# Shaping a nanobody against a Bacillales glyoxalase

A helical tyrosine marks this site on our target, a glyoxalase from Bacillales. Its hydroxyl offers a hydrogen bond and its ring a packing surface, in a site that mixes acidic and small hydrophobic side chains.

Target sequence: MELKHINLTVDNIGETREFLQTYFDFTLKTEAGKNPEVLLGKDGFILTLMQGKDVSYPKTFHIGFPQKSKEDVDNIHTSLKVAGYKVPDPKVTPHGYTFYIKAPGNFMIEVLAFI

Starting nanobody: EVQLVESGGGLVQPGGSLRLSCAASGFTISEYAMHWVRQAPGKGLEWIGRIFRSGSTNYAPSLKSLVTISRDNSKNTLYLQMNSLRAEDTATYYCVRIGLDDSGRVQTHWGQGTTVTVSS

Backbone model:
């Protein structure tokens, strides 16, 4: 069996969906404004965004988007910084070259290249 | 070829208003998230706001009551309305497209910028 679906509860479905569509290559499958909205990622992955209130996540909760290279990580980082997001500089860690961004839905996203 | 050309800058008095324009070519402006960014002399870049494909907008909190982003899809043009201008609003203003392009990578496309000087 494969993990092919995650639901994330957010208090701002539309803003979170637009962020994911713009920067993380999701396609909206449902009509805009539904609860939940259904997003399709690469390789048939299904992300649902469900309406909640006062939503927060554990500090270490995140979803990851591996990139092919350090250069791709740096390019995304620079673009998100210009787009007004708070994006700490990428750092080398034992598992890769990575930075984190908080999505409008309050969950963390990791952008990384394995080393 | 993606091109962004800003216009409408110039000298304006404190308390005045100004509307900047950004003419887009090589793509349909309503299909991308569009941003305004500024750089005051000797300062870093400051993000002003964005308009998403849907038409929804976000603004920097310090500028939220002072600026409005809109677009005219029939003219393929983005706008920035600025009100109650202050000397600290003196900067070069850039129209920026940020997001996935045809290559499947996140790309940033800059205009040339237009200069606004707020001075009495």
């Amino acid at each position: 069996m494969e993990l092919k679906h995650i639901n994330l509860t957010v208090d701002n479905i539309g803003e979170t969906r637009e962020f994911l569509q713009t920067y993380f290559d999701f396609t909206l499958k449902t009509e805009a404004g539904k609860n939940p909205e259904v997003l399709l990622g690469k390789d048939g992955f299904i992300l649902t965004l469900m309406q909640g209130k006062d939503v927060s996540y554990p500090k270490t909760f995140h979803i990851g988007f591996p990139q092919k290279s350090k250069e791709d990580v740096d390019n995304i980082h620079t673009s998100l910084k210009v787009a007004g997001y708070k994006v700490p500089d990428p750092k080398v860690t034992p598992h890769g070259y990575t930075f984190y961004i908080k999505a409008p839905g309050n969950f963390m996203i990791e952008v990384l290249a394995f080393i | 070829e993606v091109q962004l050309v800003e216009s409408g800058g110039g000298l304006v008095q404190p308390g005045g208003s100004l509307r900047l324009s950004c003419a887009a070519s090589g793509f349909t402006i309503s299909e991308y998230a569009m941003h305004w960014v500024r750089q005051a002399p000797g300062k870093g870049l400051e993000w002003i706001g964005r308009i998403f494909r849907s038409g929804s907008t976000n603004y920097a909190p310090s500028l939220k009551s002072l600026v409005t982003i809109s677009r005219d899809n029939s003219k393929n043009t983005l706008y920035l309305q600025m009100n109650s201008l202050r000397a600290e609003d003196t900067a070069t203003y850039y129209c920026v497209r940020i997001g996935l392009d045809d290559s499947g990578r996140v790309q940033t496309h800059w205009g040339q910028g237009t200069t606004v000087t707020v001075s009495s």

All structures and binding effects here are predicted by computation, not measured. Numbering runs sequentially along each chain rather than following an antibody scheme.

That tyrosine is target Y23, initially contacted by binder H35, L100 and V106. Binder W47, R50, I98 and W110 cover the target stretch from V82 to Y85, while binder F52 and S54 meet target E18. Each trial edits the best design so far, called the reference.

## Trial 1: F to Y at position 52

The predicted interaction between the target and the Y52 variant is essentially unaffected. The ring still rests against target E18, and its new hydroxyl hydrogen-bonds to target Y85 without evident benefit. The reference stays.

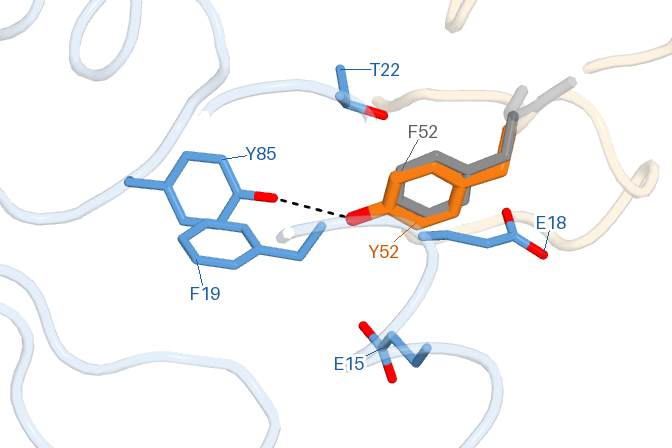
F to Y at position 52, with the old side chain gray, the new one orange, and target residues including E15, E18 and Y85 blue. Here and below, any dashes link polar atoms that lie close in one sampled model; only those that persist from model to model count as bonds in the text.

## Trial 2: L to T at position 100

Carrying T100, the binder is predicted to bind more strongly, and it becomes the reference. Threonine keeps leucine's contact with target D25 but gives up target T22 and Y23. Elsewhere, binder R53 gains a backbone hydrogen bond to target E18 and binder I98 shifts from target S79 to Y23, while binder H35 and S54 lose hydrogen bonds. The benefit may come from this wider resettling.

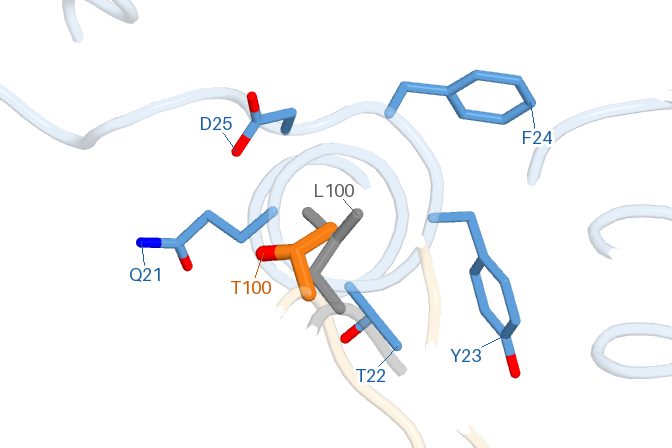
L to T at position 100, beside target T22, Y23 and D25.

## Trial 3: R to L at position 50, R to S at position 53

With these edits, the modelled complex seems far more loosely bound, and no reliable pose emerges. Binder R50 hydrogen-bonds to target A83 and Y85 in the reference, and binder R53 forms a salt bridge with target E18. Either loss could be responsible.

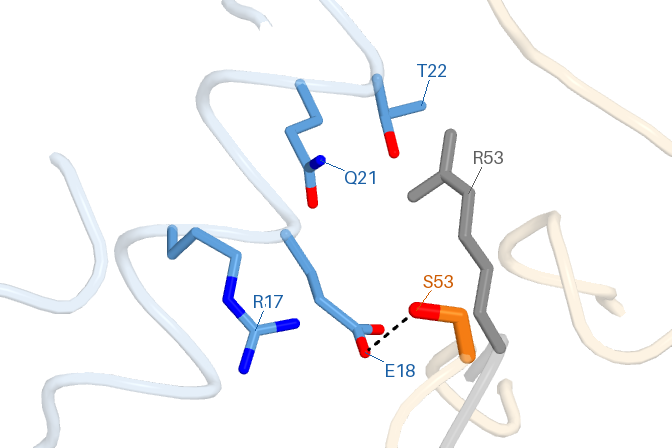
R to S at position 53, near target E18, Q21 and T22.

## Trial 4: N to E at position 58, T to P at position 100

In the presence of E58 and P100, predicted binding appears greatly diminished. Proline adds packing against target T22, but glutamate brings a negative charge close to target E15. Repulsion is a plausible cause, although neither edit is isolated.

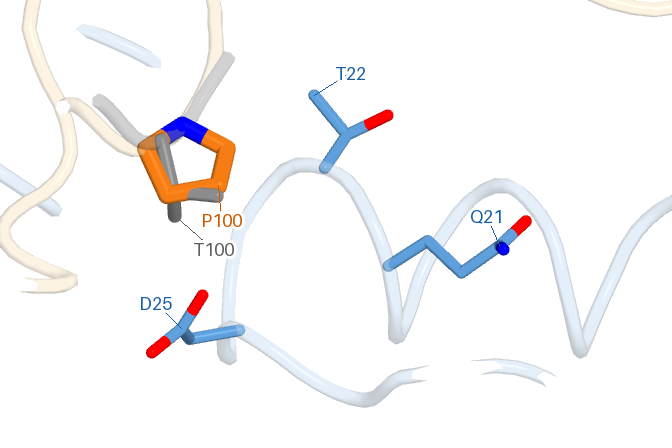
T to P at position 100, beside target Q21, T22 and D25.

## Trial 5: S to R at position 54

The computed interaction between the target and the R54 variant suffers. Serine only grazes target E18, whereas arginine reaches target A32 and approaches target R17. The like charges may outweigh both the added packing and a new hydrogen bond from binder R53 to target Q21.

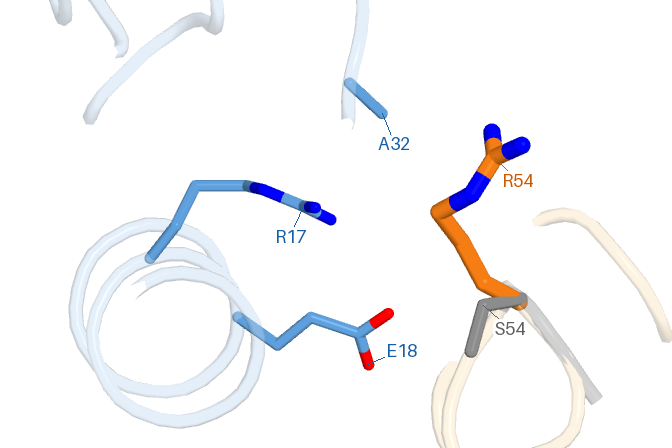
S to R at position 54, near target R17, E18 and A32.

## Trial 6: F to M at position 52, G to P at position 99

Carrying M52 and P99, the binder is expected to bind far more weakly than the reference, and its placement is uncertain. Methionine removes the ring lying against target E15 and E18, while proline may distort CDR3 near target T22.

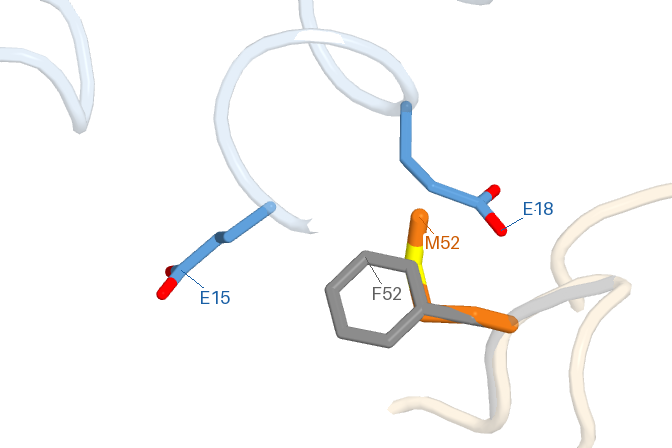
F to M at position 52, overlaid on the earlier design's pose, near target E15 and E18.

## Trial 7: V to N at position 106, T to N at position 108

With both asparagines, the predicted complex seems much looser. Both hydrogen-bond to target S79, but binder position 106 loses its packing against target Y23 and its backbone bond to target N75. Burying amides means stripping away their water, a cost the new bonds may not repay.

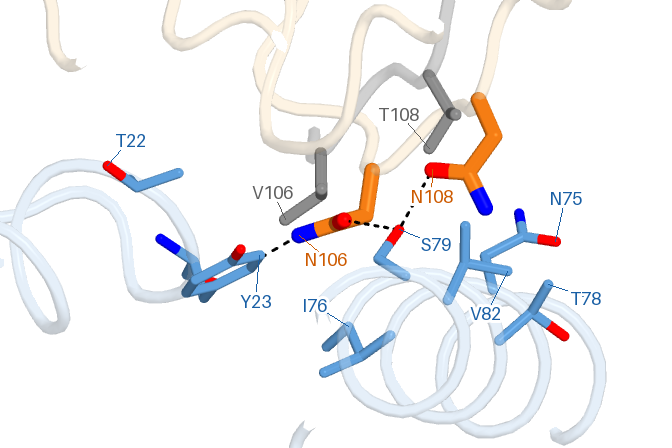
V to N at position 106 and T to N at position 108, near target Y23, N75 and S79.

## Trial 8: H to V at position 35, S to R at position 54

In the presence of V35 and R54, modelled binding appears unaffected, so neither is kept. Arginine again approaches target R17, though it now also contacts target E18. Valine touches target V82 as well as A83. Since the arginine alone is unfavorable, valine seems to compensate.

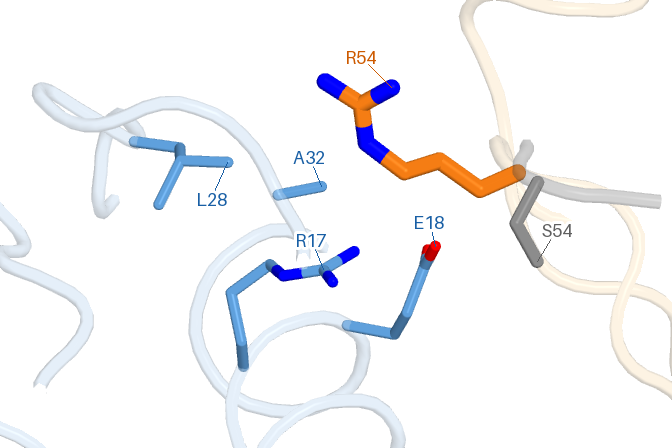
S to R at position 54, near target R17, E18, L28 and A32.

## Trial 9: V to I at position 96, G to A at position 104

The predicted interaction between the target and this variant suffers badly. Before and after, binder positions 96 and 104 merely brush target V82 and D25, respectively. The contacts do not explain the loss.

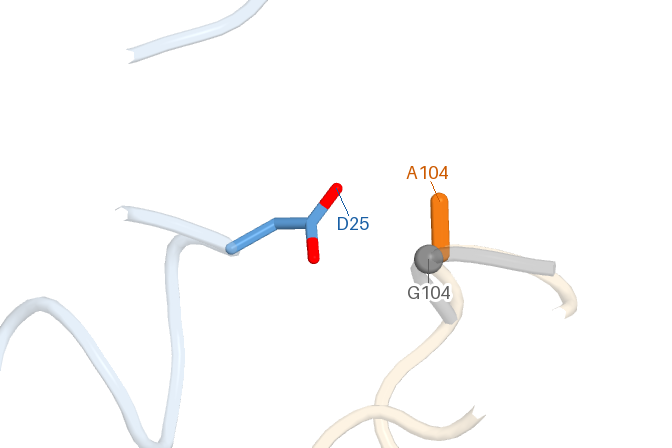
G to A at position 104, beside target D25.

## Trial 10: S to K at position 54

Carrying K54, the binder forms a weaker computed interaction than the reference does. Lysine sits near target R17, and binder R53 loses its backbone bond to target E18. As with arginine, charge repulsion is a likely contributor.

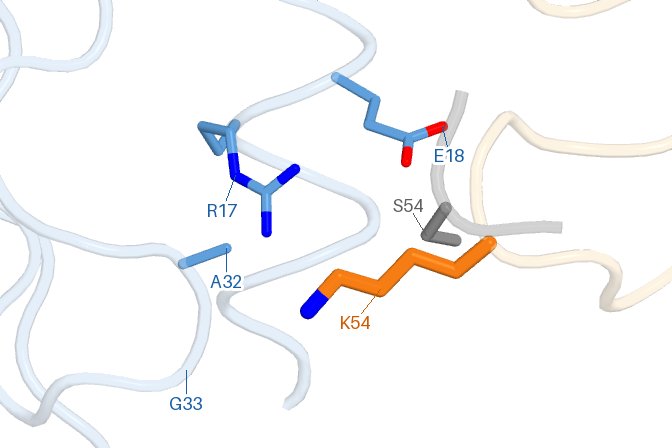
S to K at position 54, near target R17, E18 and A32.

## Trial 11: V to I at position 96, T to N at position 100

With I96 and N100, the modelled complex seems about as tightly bound, and the reference stays. Asparagine keeps contact with target D25 and adds hydrogen bonds to the target backbone at Q21 and T22. Tolerance of isoleucine here casts suspicion on the alanine in trial 9, perhaps because the loop needs glycine's flexibility.

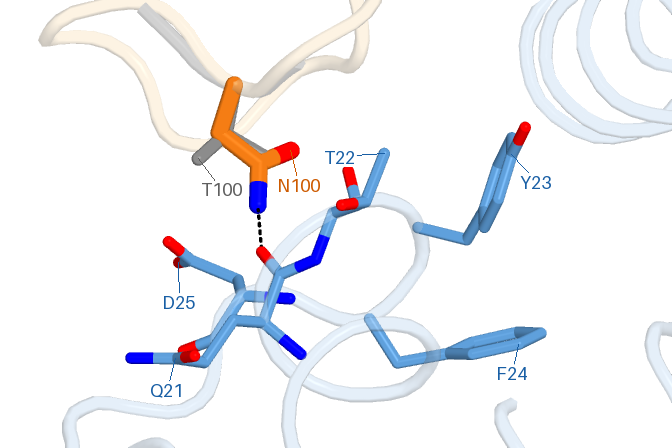
T to N at position 100, beside target Q21, T22 and D25.

## Trial 12: H to P at position 35, I to F at position 98

In the presence of P35 and F98, predicted binding falls sharply, with no dependable pose. In the reference, binder H35 touches target A83, and binder I98 nestles among target T22, Y23, V82 and A83. Phenylalanine may crowd that space, or proline may disrupt the binder's strand.

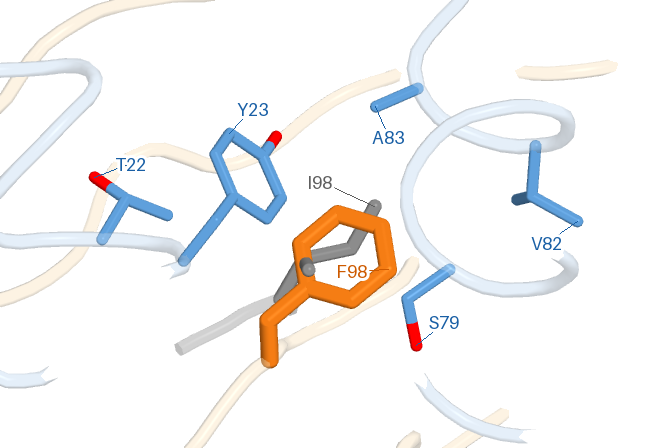
I to F at position 98, among target T22, Y23, V82 and A83.

## Trial 13: R to G at position 50, N to D at position 58

The computed interaction with the target suffers severely, and the variant finds no convincing placement. Glycine removes the side chain that bonds to target A83 and Y85, while aspartate could repel target E15. These possibilities echo trials 3 and 4 but remain entangled.

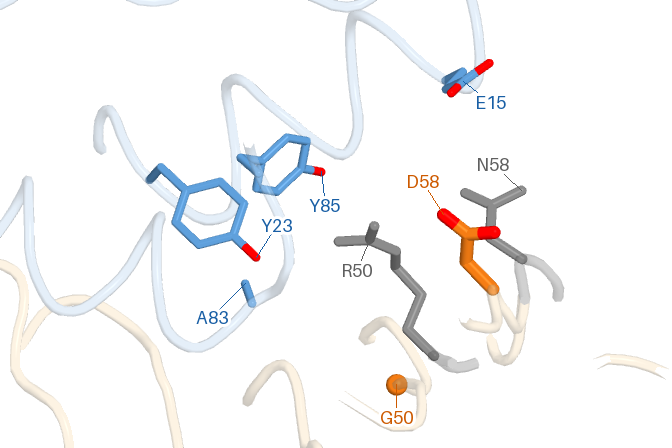
R to G at position 50 and N to D at position 58, near target E15, A83 and Y85.

## Trial 14: A to S at position 33, V to W at position 106

Carrying S33 and W106, the binder is predicted to bind far more weakly and cannot be placed reliably. Serine is a modest change near target T22. Tryptophan is the likelier problem, being much bulkier than the valine that fits against target Y23.

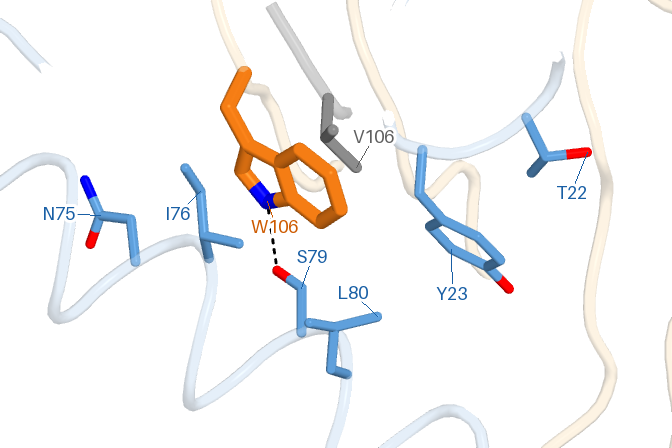
V to W at position 106, among target Y23, N75, I76 and S79.

## Trial 15: F to Y at position 52, N to R at position 58

With Y52 and R58, the modelled complex seems more tightly bound, and both edits enter the reference. Tyrosine preserves the ring's packing and hydrogen-bonds to target E15. Arginine forms a salt bridge with that same glutamate, which asparagine scarcely reaches. Tyrosine alone is neutral in the starting design, suggesting that the gain needs arginine or the pair.

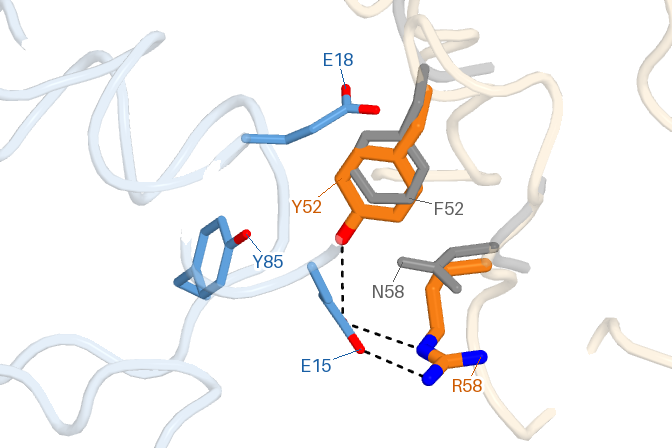
F to Y at position 52 and N to R at position 58, near target E15, E18 and Y85.

## Trial 16: A to E at position 33, T to P at position 100

In the presence of E33 and P100, predicted binding appears enhanced, and this variant becomes the reference. Where alanine makes no lasting contact, glutamate hydrogen-bonds to target T22 and Y23, whose hydroxyls suit a carboxylate. Proline adds packing against target T22 and may stiffen the loop. The credit cannot be divided, but proline's tolerance here points toward binder E58 as the problem in trial 4.

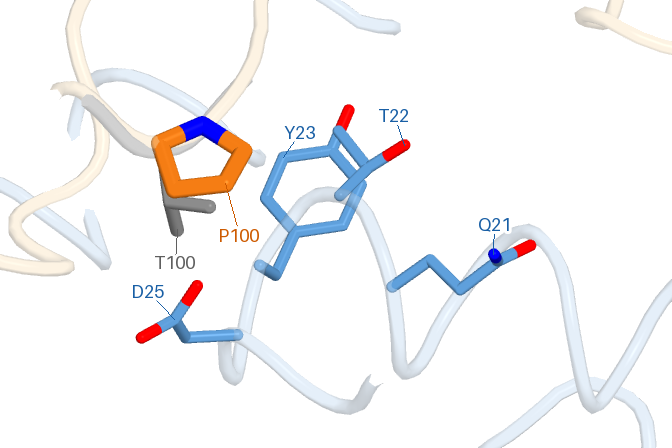
T to P at position 100, beside target T22, Y23 and D25.

## Trial 17: P to N at position 100, T to N at position 108

The modelled interaction between the target and this variant suffers. Binder N100 trades packing against target T22 for bonds to the target backbone, while binder N108 retains the bond to target S79. Losing proline's rigidity may matter, though N108 also appears in unfavorable trial 7.

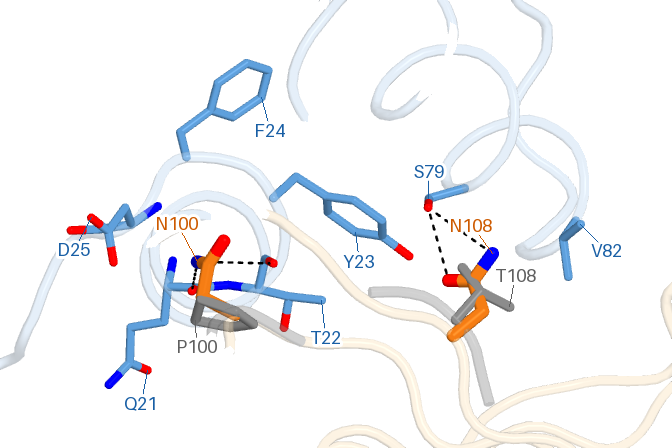
P to N at position 100 and T to N at position 108, near target T22, D25 and S79.

## Trial 18: R to V at position 53, V to A at position 106

Carrying V53 and A106, the binder is expected to bind more weakly than the reference. Binder position 53 loses its salt bridge to target E18 and its hydrogen bond to target T22. Alanine touches target Y23 but releases target N75, I76 and S79. Both losses plausibly contribute.

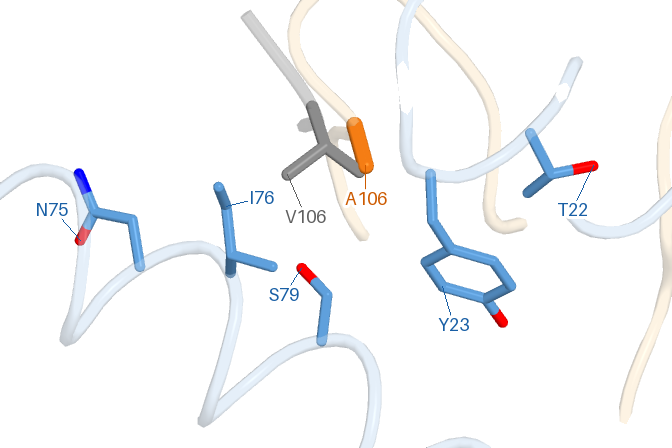
V to A at position 106, among target Y23, N75, I76 and S79.

## Trial 19: Y to K at position 52, R to N at position 58

With K52 and N58, the predicted complex seems more loosely bound. Both positions let go of target E15, and lysine lies against target E18 without forming a salt bridge. A positive charge apparently needs suitable geometry to help.

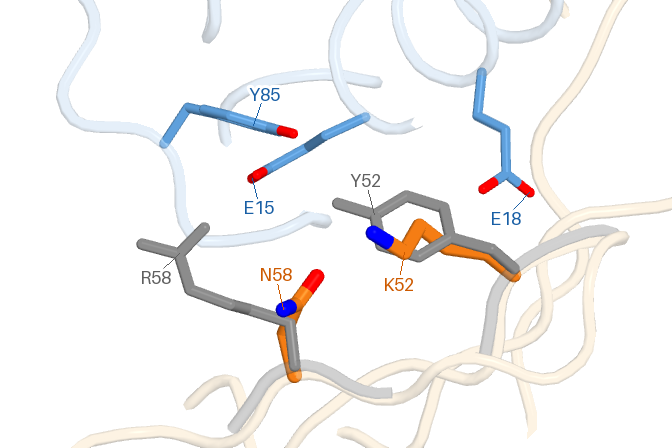
Y to K at position 52 and R to N at position 58, near target E15, E18 and Y85.

## The final design

The best design comes from trial 16 and is predicted to bind far better than the start, with a confidently modelled interface. Its net edits are A to E at position 33, F to Y at position 52, N to R at position 58, and L to P at position 100, by way of threonine.

Final nanobody: EVQLVESGGGLVQPGGSLRLSCAASGFTISEYEMHWVRQAPGKGLEWIGRIYRSGSTRYAPSLKSLVTISRDNSKNTLYLQMNSLRAEDTATYYCVRIGPDDSGRVQTHWGQGTTVTVSS

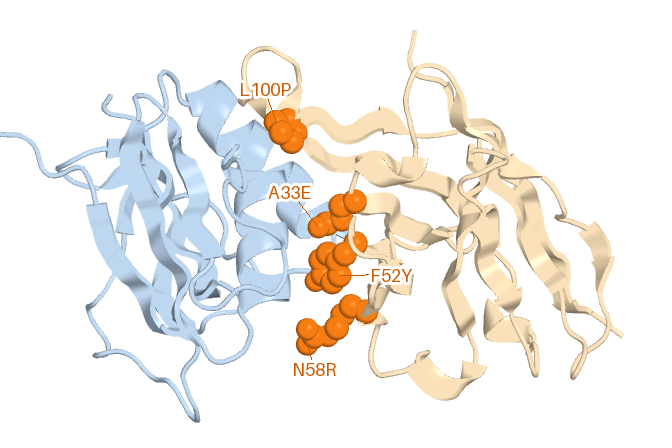
The final complex, with the target pale blue, the binder pale orange, and side chains that differ from the start as orange spheres.

## What this target wants from a binder

The predictions favor well-placed arginines and hydrogen-bond donors facing the target's glutamates: binder Y52 and R58 at target E15, and binder R53 and S54 at target E18. Around target T22 and Y23, they favor an acceptor such as binder E33, with compact packing from binder I98 and P100.

Elsewhere, binder W47, R50 and W110 supply broad side chains over target V82 to Y85. Binder V106 provides a small hydrophobic group against the target helix bearing I76, flanked by binder R105 pairing with target D72 and binder T108 bonding to target S79.

The predictions disfavor positive charge at binder position 54, near target R17. Less certainly, because the evidence comes from paired edits, they also disfavor acids at binder position 58, removing binder R50, R53 or G104, proline at binder positions 35 or 99, and changing the size or polarity of binder I98 or V106.